Redesigning a nanobody against a bacterial secondary thiamine-phosphate synthase enzyme

This site on the bacterial secondary thiamine-phosphate synthase enzyme poses a problem of mixed chemistry. A helix presents nonpolar side chains right beside an arginine and a glutamate, while the neighboring loop offers small residues and exposed backbone. A binder has to cover the nonpolar surface and also accommodate the polar groups around it.

Target sequence: MRLIRAELELHTHEAFEVQDVTAAVLRQVERAGLRDGLVHIASRHTTAAVVINEYEPNLLEDLGRWLRDIVPAGGWKHDALARSLPGEPENTRAHLAAMLLGPSQTVAVSGGALALGTWQRLLFVELDGPRRRSLALTLWGEFARGAEKEG

Starting nanobody: QVQLVESGGGLVQAGGSLRLSCAASGSIIRILEMGWYRQAPGKQRELVAVIYSNGSTNYADSVEGRSTISSDNAKNTVYLQLSSLKPEDTAVYYCNAAANVRGGPVLLRLYWGQGTQVTVSS

Co-folded model of the target and the binder:
């Protein structure tokens, strides 16, 4: 059993945005030679999330609406800090939405493939964009012979 | 088991055009994306263009404005139209697909074609 770390860099262009990172993660699994094990995908940001669901435009629009409905605008004490410090955004809704959705996911790898169902995608959810973002990948398991670069 | 078969490569003069095709066949549950990569001698394989199952596309800067990727999802086939070709476009062009297949559980795997040579003469 070995452990390799990798990173994905993302650029987002909207305040709320969902990017499908599934193929990018699978390419990292292939590049590293992970055959059987787990890949852990984590945001390092307090205003973004990683989820597994369908990548379908209507569902993604519903997600945005649902988050706005359950995290009300205004009255947040964290926003008061932003108003008192130059350059700090008023983004408490993004923080709370990120807490609801979660920062990370783990996917099994079998025979070098991701164990995802037909409609499951790894989704990066931007809640406070546009921004430059990164995902930390941790690959753990049995690797192909001679394929390794430890992080 | 999935196979990718490329066609349409060959020799063209600079300024010319070429259409590459890639058909996926085999025990496919669903294709998430298909695309094209290329590798010139002594260089790393690089993205050219990719089309996602929702119809959105992504192009490398080096071919943006000179290429069009499209798909026929009913036939699991992707096309790459290259125009205004330059000698720098000379490379082996590889089809790539990320597809769900059955291997006990449903799995997502990458597949590569054998490649098709594109040579652009000056």
């Amino acid at each position: 059993m070995r452990l390799i770390r990798a990173e994905l860099e993302l650029h987002t262009h909207e305040a709320f945005e969902v990017q499908d990172v599934t193929a990018a993660v699978l390419r990292q699994v292939e590049r590293a030679g992970l055959r059987d094990g787990l890949v852990h995908i984590a945001s390092r940001h307090t205003t973004a999330a990683v989820v597994i669901n369908e990548y379908e435009p209507n569902l993604l629009e519903d997600l945005g609406r649902w988050l706005r409905d359950i995290v009300p605008a205004g009255g947040w004490k964290h926003d008061a800090l932003a108003r008192s410090l130059p350059g700090e955004p008023e983004n408490t809704r993004a923080h709370l939405a990120a807490m609801l959705l979660g920062p990370s996911q783990t996917v099994a790898v079998s025979g070098g493939a991701l164990a995802l169902g037909t409609w499951q995608r790894l989704l990066f959810v931007e809640l406070d964009g546009p921004r430059r973002r990164s995902l930390a990948l941790t690959l753990w398991g049995e690797f192909a012979r001679g394929a390794e670069k430890e992080g | 088991q999935v196979q990718l078969v490329e066609s349409g490569g060959g020799l063209v003069q600079a300024g010319g055009s070429l259409r590459l095709s890639c058909a996926a066949s085999g025990s496919i549950i669903r294709i998430l994306e298909m695309g094209w990569y290329r590798q010139a001698p002594g260089k790393q394989r690089e993205l050219v263009a990719v089309i996602y199952s929702n119809g959105s596309t992504n192009y490398a800067d080096s071919v943006e404005g000179r290429s069009t990727i499209s798909s026929d999802n009913a036939k699991n086939t992707v096309y790459l139209q290259l125009s205004s070709l330059k000698p720098e476009d000379t490379a082996v062009y590889y089809c790539n697909a990320a597809a769900n297949v059955r291997g006990g559980p449903v799995l997502l795997r990458l597949y590569w074609g054998q490649g098709t040579q594109v040579t652009v003469s000056s």

All structures and binding effects described here are computed, and none is measured. Numbering runs sequentially along each chain and follows no antibody scheme.

In the starting model, the binder's CDR3 lies along the target loop, with binder L108 hydrogen-bonded backbone to backbone with target L114. On the helix, target R27 meets binder E33 and Y37, and target E30 meets binder W112. CDR1 rests against target T118, W119 and R121. Each candidate is built from the best design so far, called the parent, and compared with it.

1. L107D. Predicted affinity falls. In the parent, this CDR3 leucine lies against target A113 and A115, whereas the aspartate candidate has no reliable pose. Alanine methyl groups offer nothing to compensate a carboxylate for lost water, so a charge is probably a poor match here. The parent stays.

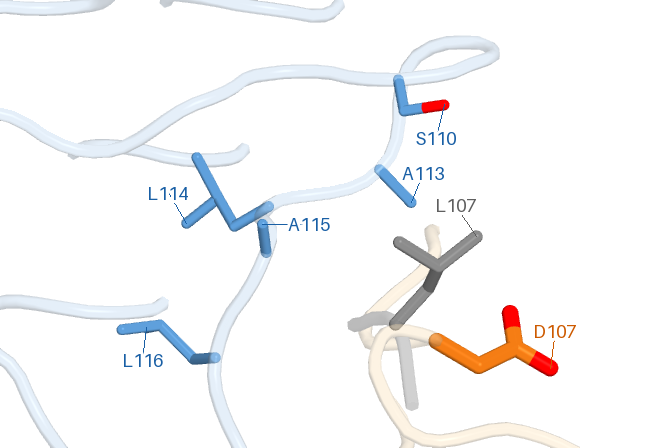
Binder substitution L107D near target A113 and A115, with the old side chain in gray, the new one in orange and target residues in blue. In every panel, a dashed line is a polar contact in that particular model; the text follows the consensus of the predictions, so the two can differ.

2. R109L. The substitution is predicted to be strongly deleterious. Binder R109, in CDR3, hydrogen-bonds to the backbone of target G111 and touches target A113. With leucine, the model cannot place the nanobody confidently. A branched nonpolar group may fit poorly at this point in the loop, though there are no new contacts to confirm it. The candidate is dropped.

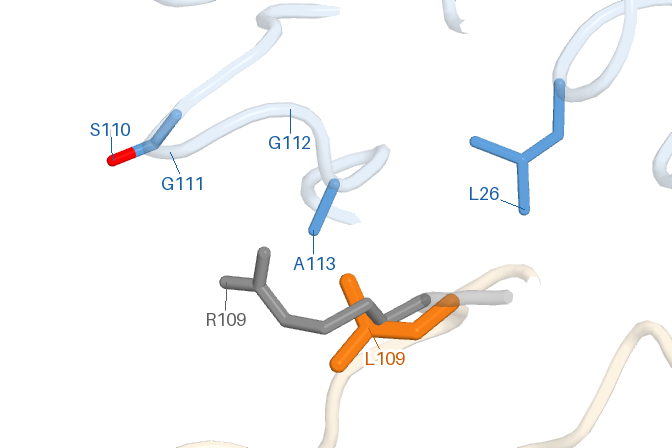
Binder substitution R109L beside target G111, G112 and A113.

3. L32A/N100R/R109L. By the model, this candidate is far less likely to bind. It shortens a CDR1 leucine that rests on target R121, adds charge to a CDR3 position that skims target L116, G117 and T118, and repeats the leucine at 109. No dependable pose emerges. R109L alone does much the same, so the other substitutions cannot be judged, except that they do not rescue it. None is kept.

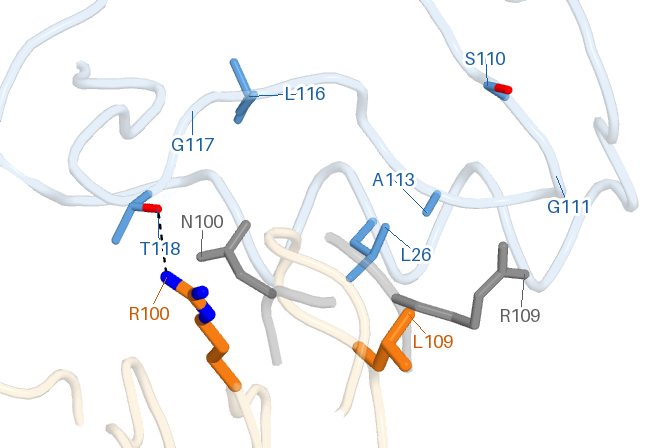
Binder substitutions R109L and N100R, with target G111, A113 and L116 to T118.

4. R109G. Predicted affinity rises. Glycine gives up the arginine's hydrogen bond to target G111 and only brushes target L26 and A113, so the contacts do not explain the gain. That bond is evidently dispensable. Taken with the leucine result, this suggests that less bulk or more backbone freedom helps CDR3 settle against the target. This candidate becomes the parent.

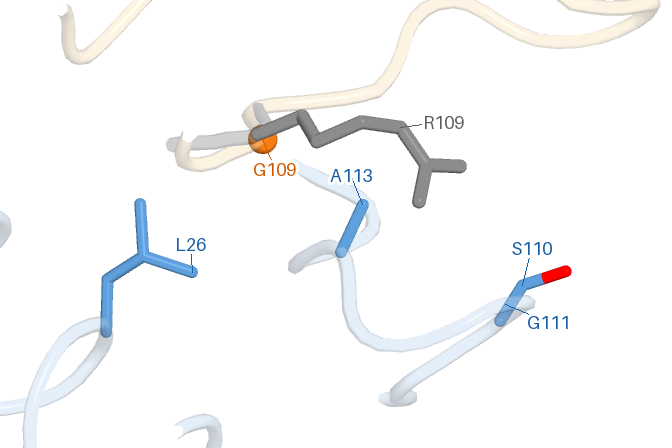
Binder substitution R109G near target L26, G111 and A113.

5. L32R/L107I/G109T. Predicted affinity falls sharply, and the binding pose becomes uncertain. Arginine brings positive charge to a binder position that lies against target R121. Isoleucine reshapes the side chain covering target A113 and A115, and threonine puts a branched group where glycine had none. Any of these could be responsible, and the parent is unchanged.

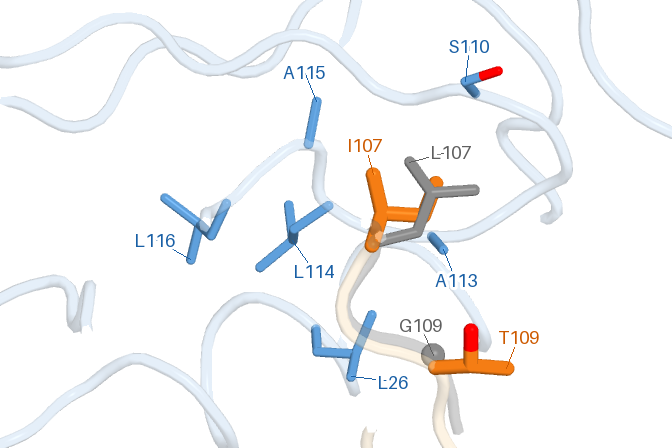
Binder substitutions L107I and G109T, with target L26, A113 and A115.

6. E33D/L107V. The pair is predicted to be highly deleterious. In the parent, CDR1 residue E33 forms a salt bridge with target R27, and binder L107 covers target A113 and A115. The candidate yields no trustworthy pose. Both substitutions preserve chemical character while removing a carbon, which hints that reach matters at one position or both. Neither is carried forward.

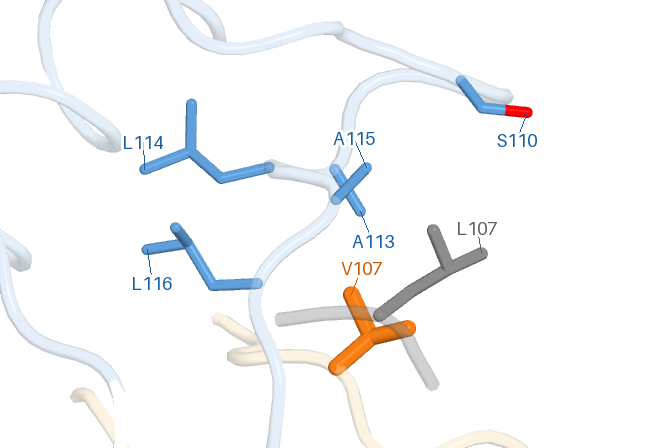
Binder substitution L107V beside target A113, L114 and A115.

7. S53D/L110S. The model rates this candidate more likely to bind. Binder L110, in CDR3, lies across target L26, R27 and E30. Serine keeps the L26 contact and hydrogen-bonds to R27 and E30, plausibly a better match for the charged part of the helix. In CDR2, position 53 only grazes target R121, both in this parent and as aspartate. The contacts point toward the serine, but the substitutions are not tested apart. Both enter the parent.

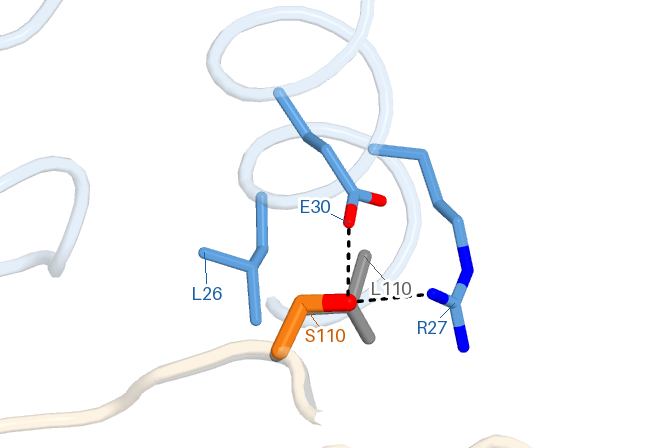
Binder substitution L110S against target L26, R27 and E30.

8. D53S/N100T/V106P. Together these lower predicted affinity. Binder position 53 remains at the fringe of target R121, and proline at 106 sits on target G117 as valine does. Threonine at 100 keeps a faint contact with target T118 but loses the asparagine's light touch on L116 and G117. Such small differences do not clearly account for the result, although proline may constrain CDR3. The parent stands.

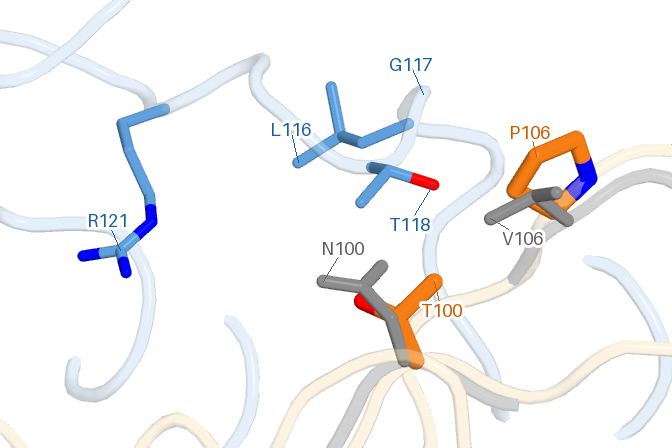
Binder substitutions V106P and N100T near target L116, G117 and T118.

9. L108I. The candidate is much less likely to bind, by the model. The backbone hydrogen bond to target L114 survives, but the side chain stops packing against target L26 and L114 and meets L116 instead. Leucine seems to bridge the target's helix and loop in a way that its isomer, branched closer to the backbone, cannot. Leucine is retained.

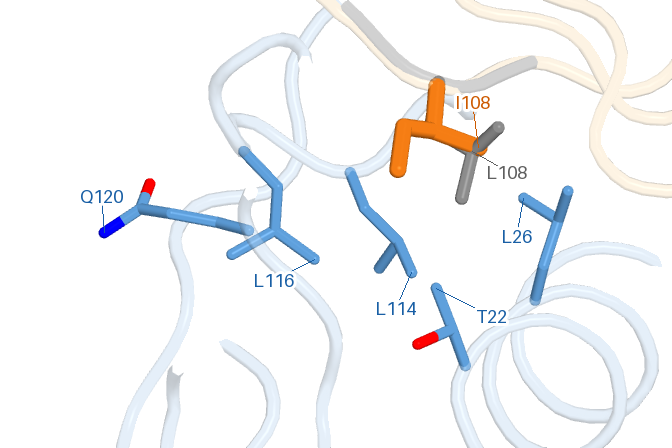
Binder substitution L108I among target L26, L114 and L116.

10. R30M/E33L/S110I. A large fall in predicted affinity follows, with no credible pose. Binder R30 rests on target T118 and W119 near the like-charged R121, so methionine could relieve some repulsion. However, leucine cannot form binder E33's salt bridge to target R27, and isoleucine cannot form binder S110's hydrogen bonds to target R27 and E30. Depriving the helix of polar partners is a likely cause, though no substitution is isolated. The set is discarded.

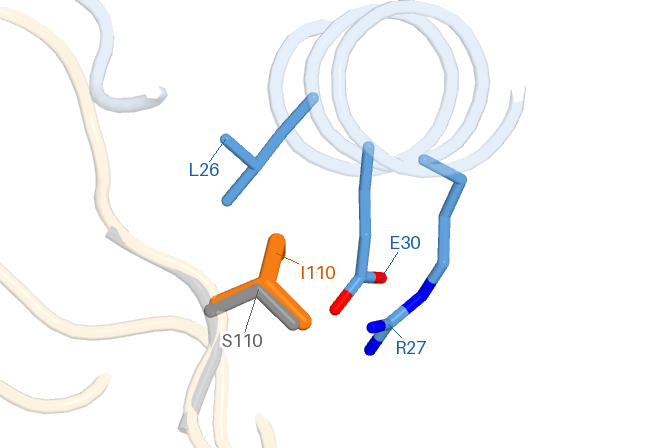
Binder substitution S110I, laid onto the parent's pose, with target L26, R27 and E30.

11. I29L/L32I/N54G. The combination is predicted to be beneficial. In CDR1, residue 29 draws back from target T118, while residue 32 keeps its contacts with target T22 and R121. CDR2 position 54 has no stable contact before or after. The gains appear in CDR3, where binder N100 now hydrogen-bonds to the backbone of target L116 and presses on T118, and binder L107 reaches target S110. This suggests an indirect reseating of the nanobody. All three substitutions are kept.

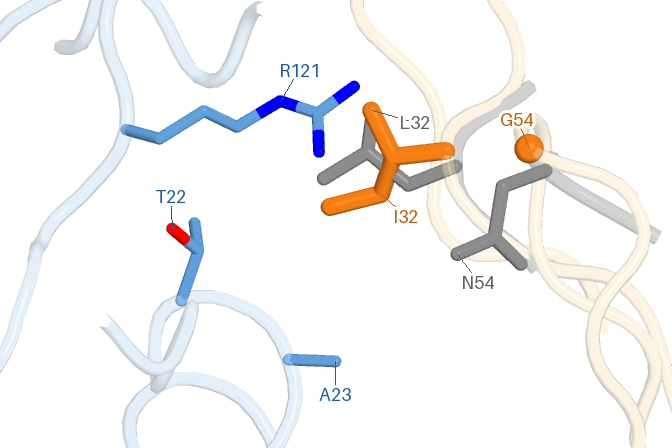
Binder substitutions L32I and N54G, with target T22, A23 and R121.

12. Y52T/N100V/V106E. Predicted affinity rises with this set. Where binder V106 simply touches target G117, glutamate also lies against T118 and hydrogen-bonds to its backbone and side chain. A carboxylate is well suited to such exposed donors. Binder V100 stays on T118 but loses the bond to target L116, position 52 still makes no lasting contact, and binder I32 gains target A23. The new bonds may outweigh the lost one, but credit belongs to the whole set, which joins the parent.

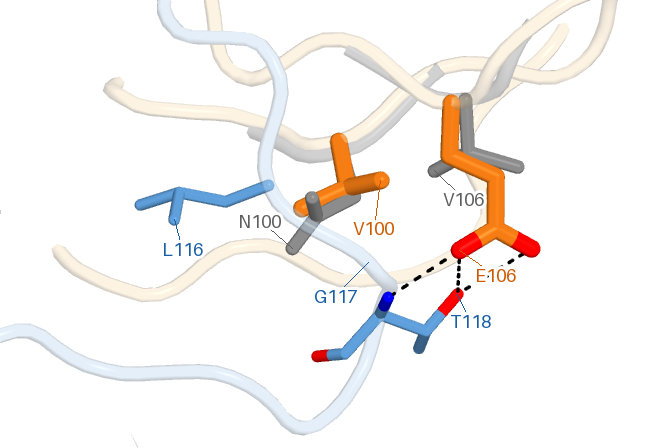
Binder substitutions V106E and N100V beside target L116, G117 and T118.

13. D53S/A98I/E106P. The model finds binding less likely. In this parent, binder D53 forms a salt bridge with target R121, which serine loses. Proline at 106 retains target G117 but gives up the packing and hydrogen bonds with T118. Isoleucine at CDR3 position 98 adds contact with target A23, L26 and R27, and binder L108 gains target T22, yet binder I32 leaves T22 and A23, and binder E33 leaves A23. The added packing apparently does not repay the losses, and the parent stays.

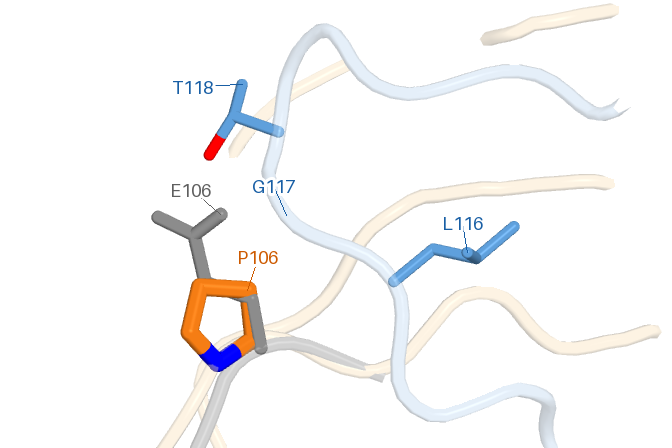
Binder substitution E106P near target L116, G117 and T118.

14. S110A. Predicted affinity drops steeply. Alanine at binder position 110 still touches target L26 and E30, but has no hydroxyl to bond with R27 and E30. Binder Y37 gains packing against target R27, while binder V100 loses target T118 and binder L107 loses target A113. This single substitution suggests that serine contributes through its hydrogen bonds, and that small size alone is not enough. Serine remains.

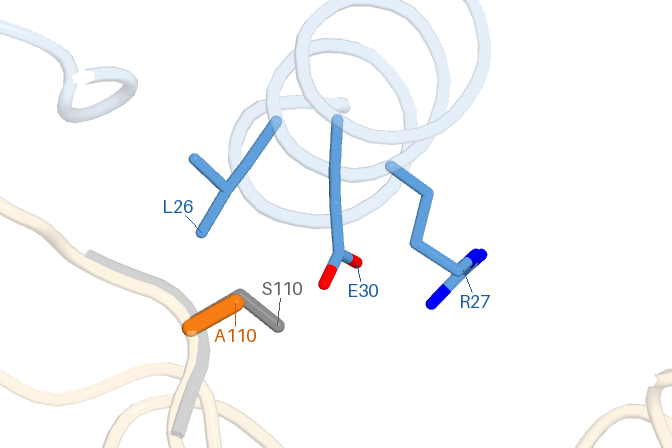
Binder substitution S110A facing target L26, R27 and E30.

15. L108F. The change is predicted to be severely deleterious. Phenylalanine preserves the backbone bond to target L114, but trades side-chain packing against target L26 and L114 for T22. Binder V100 also loses target T118. As with isoleucine, a nonpolar side chain of another shape appears unable to fill leucine's place. The parent is retained.

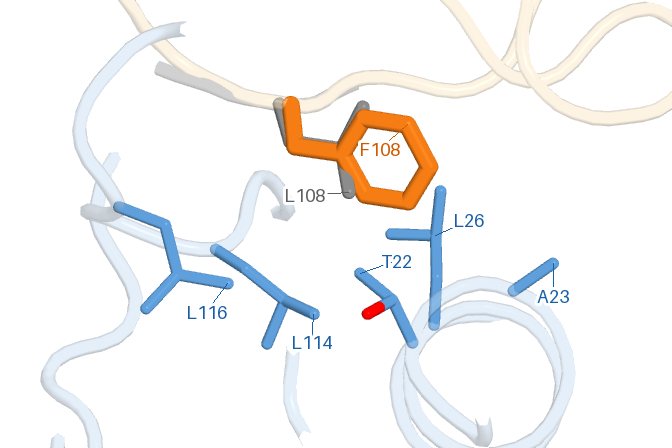
Binder substitution L108F among target T22, L26 and L114.

The best design is candidate 12, whose predicted affinity is far above that of the start and whose interface is modelled with confidence. It carries I29L/L32I/Y52T/S53D/N54G/N100V/V106E/R109G/L110S.

Final nanobody: QVQLVESGGGLVQAGGSLRLSCAASGSILRIIEMGWYRQAPGKQRELVAVITDGGSTNYADSVEGRSTISSDNAKNTVYLQLSSLKPEDTAVYYCNAAAVVRGGPELLGSYWGQGTQVTVSS

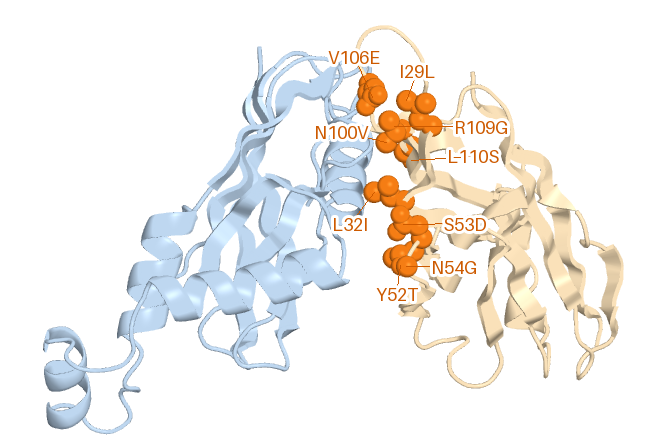
The whole final complex, with the target in pale blue, the binder in pale orange and side chains that differ from the start as orange spheres.

For this target, the predictions favor a closely fitted nonpolar center with polar partners around it. Binder L108 spans target L26 and L114 while pairing with the loop backbone, and binder L107 covers target A113 and A115. Glycine is preferred at binder position 109, and at 110 a serine whose hydroxyl reaches target R27 and E30. Single substitutions support each of these choices.

The evidence for the rim comes from combined substitutions and modelled contacts, so it is less direct. Target R27 is met by binder E33, Y37 and N96, and target E30 by binder W112. Acidic side chains at binder 106 and 53 suit target T118 and R121 respectively, while binder R30, I32 and V100 supply packing. The predictions argue against aspartate at binder 107, a differently shaped hydrophobe at 108, leucine at 109, and nonpolar replacements for the binder's hydrogen-bonding E33, E106 and S110.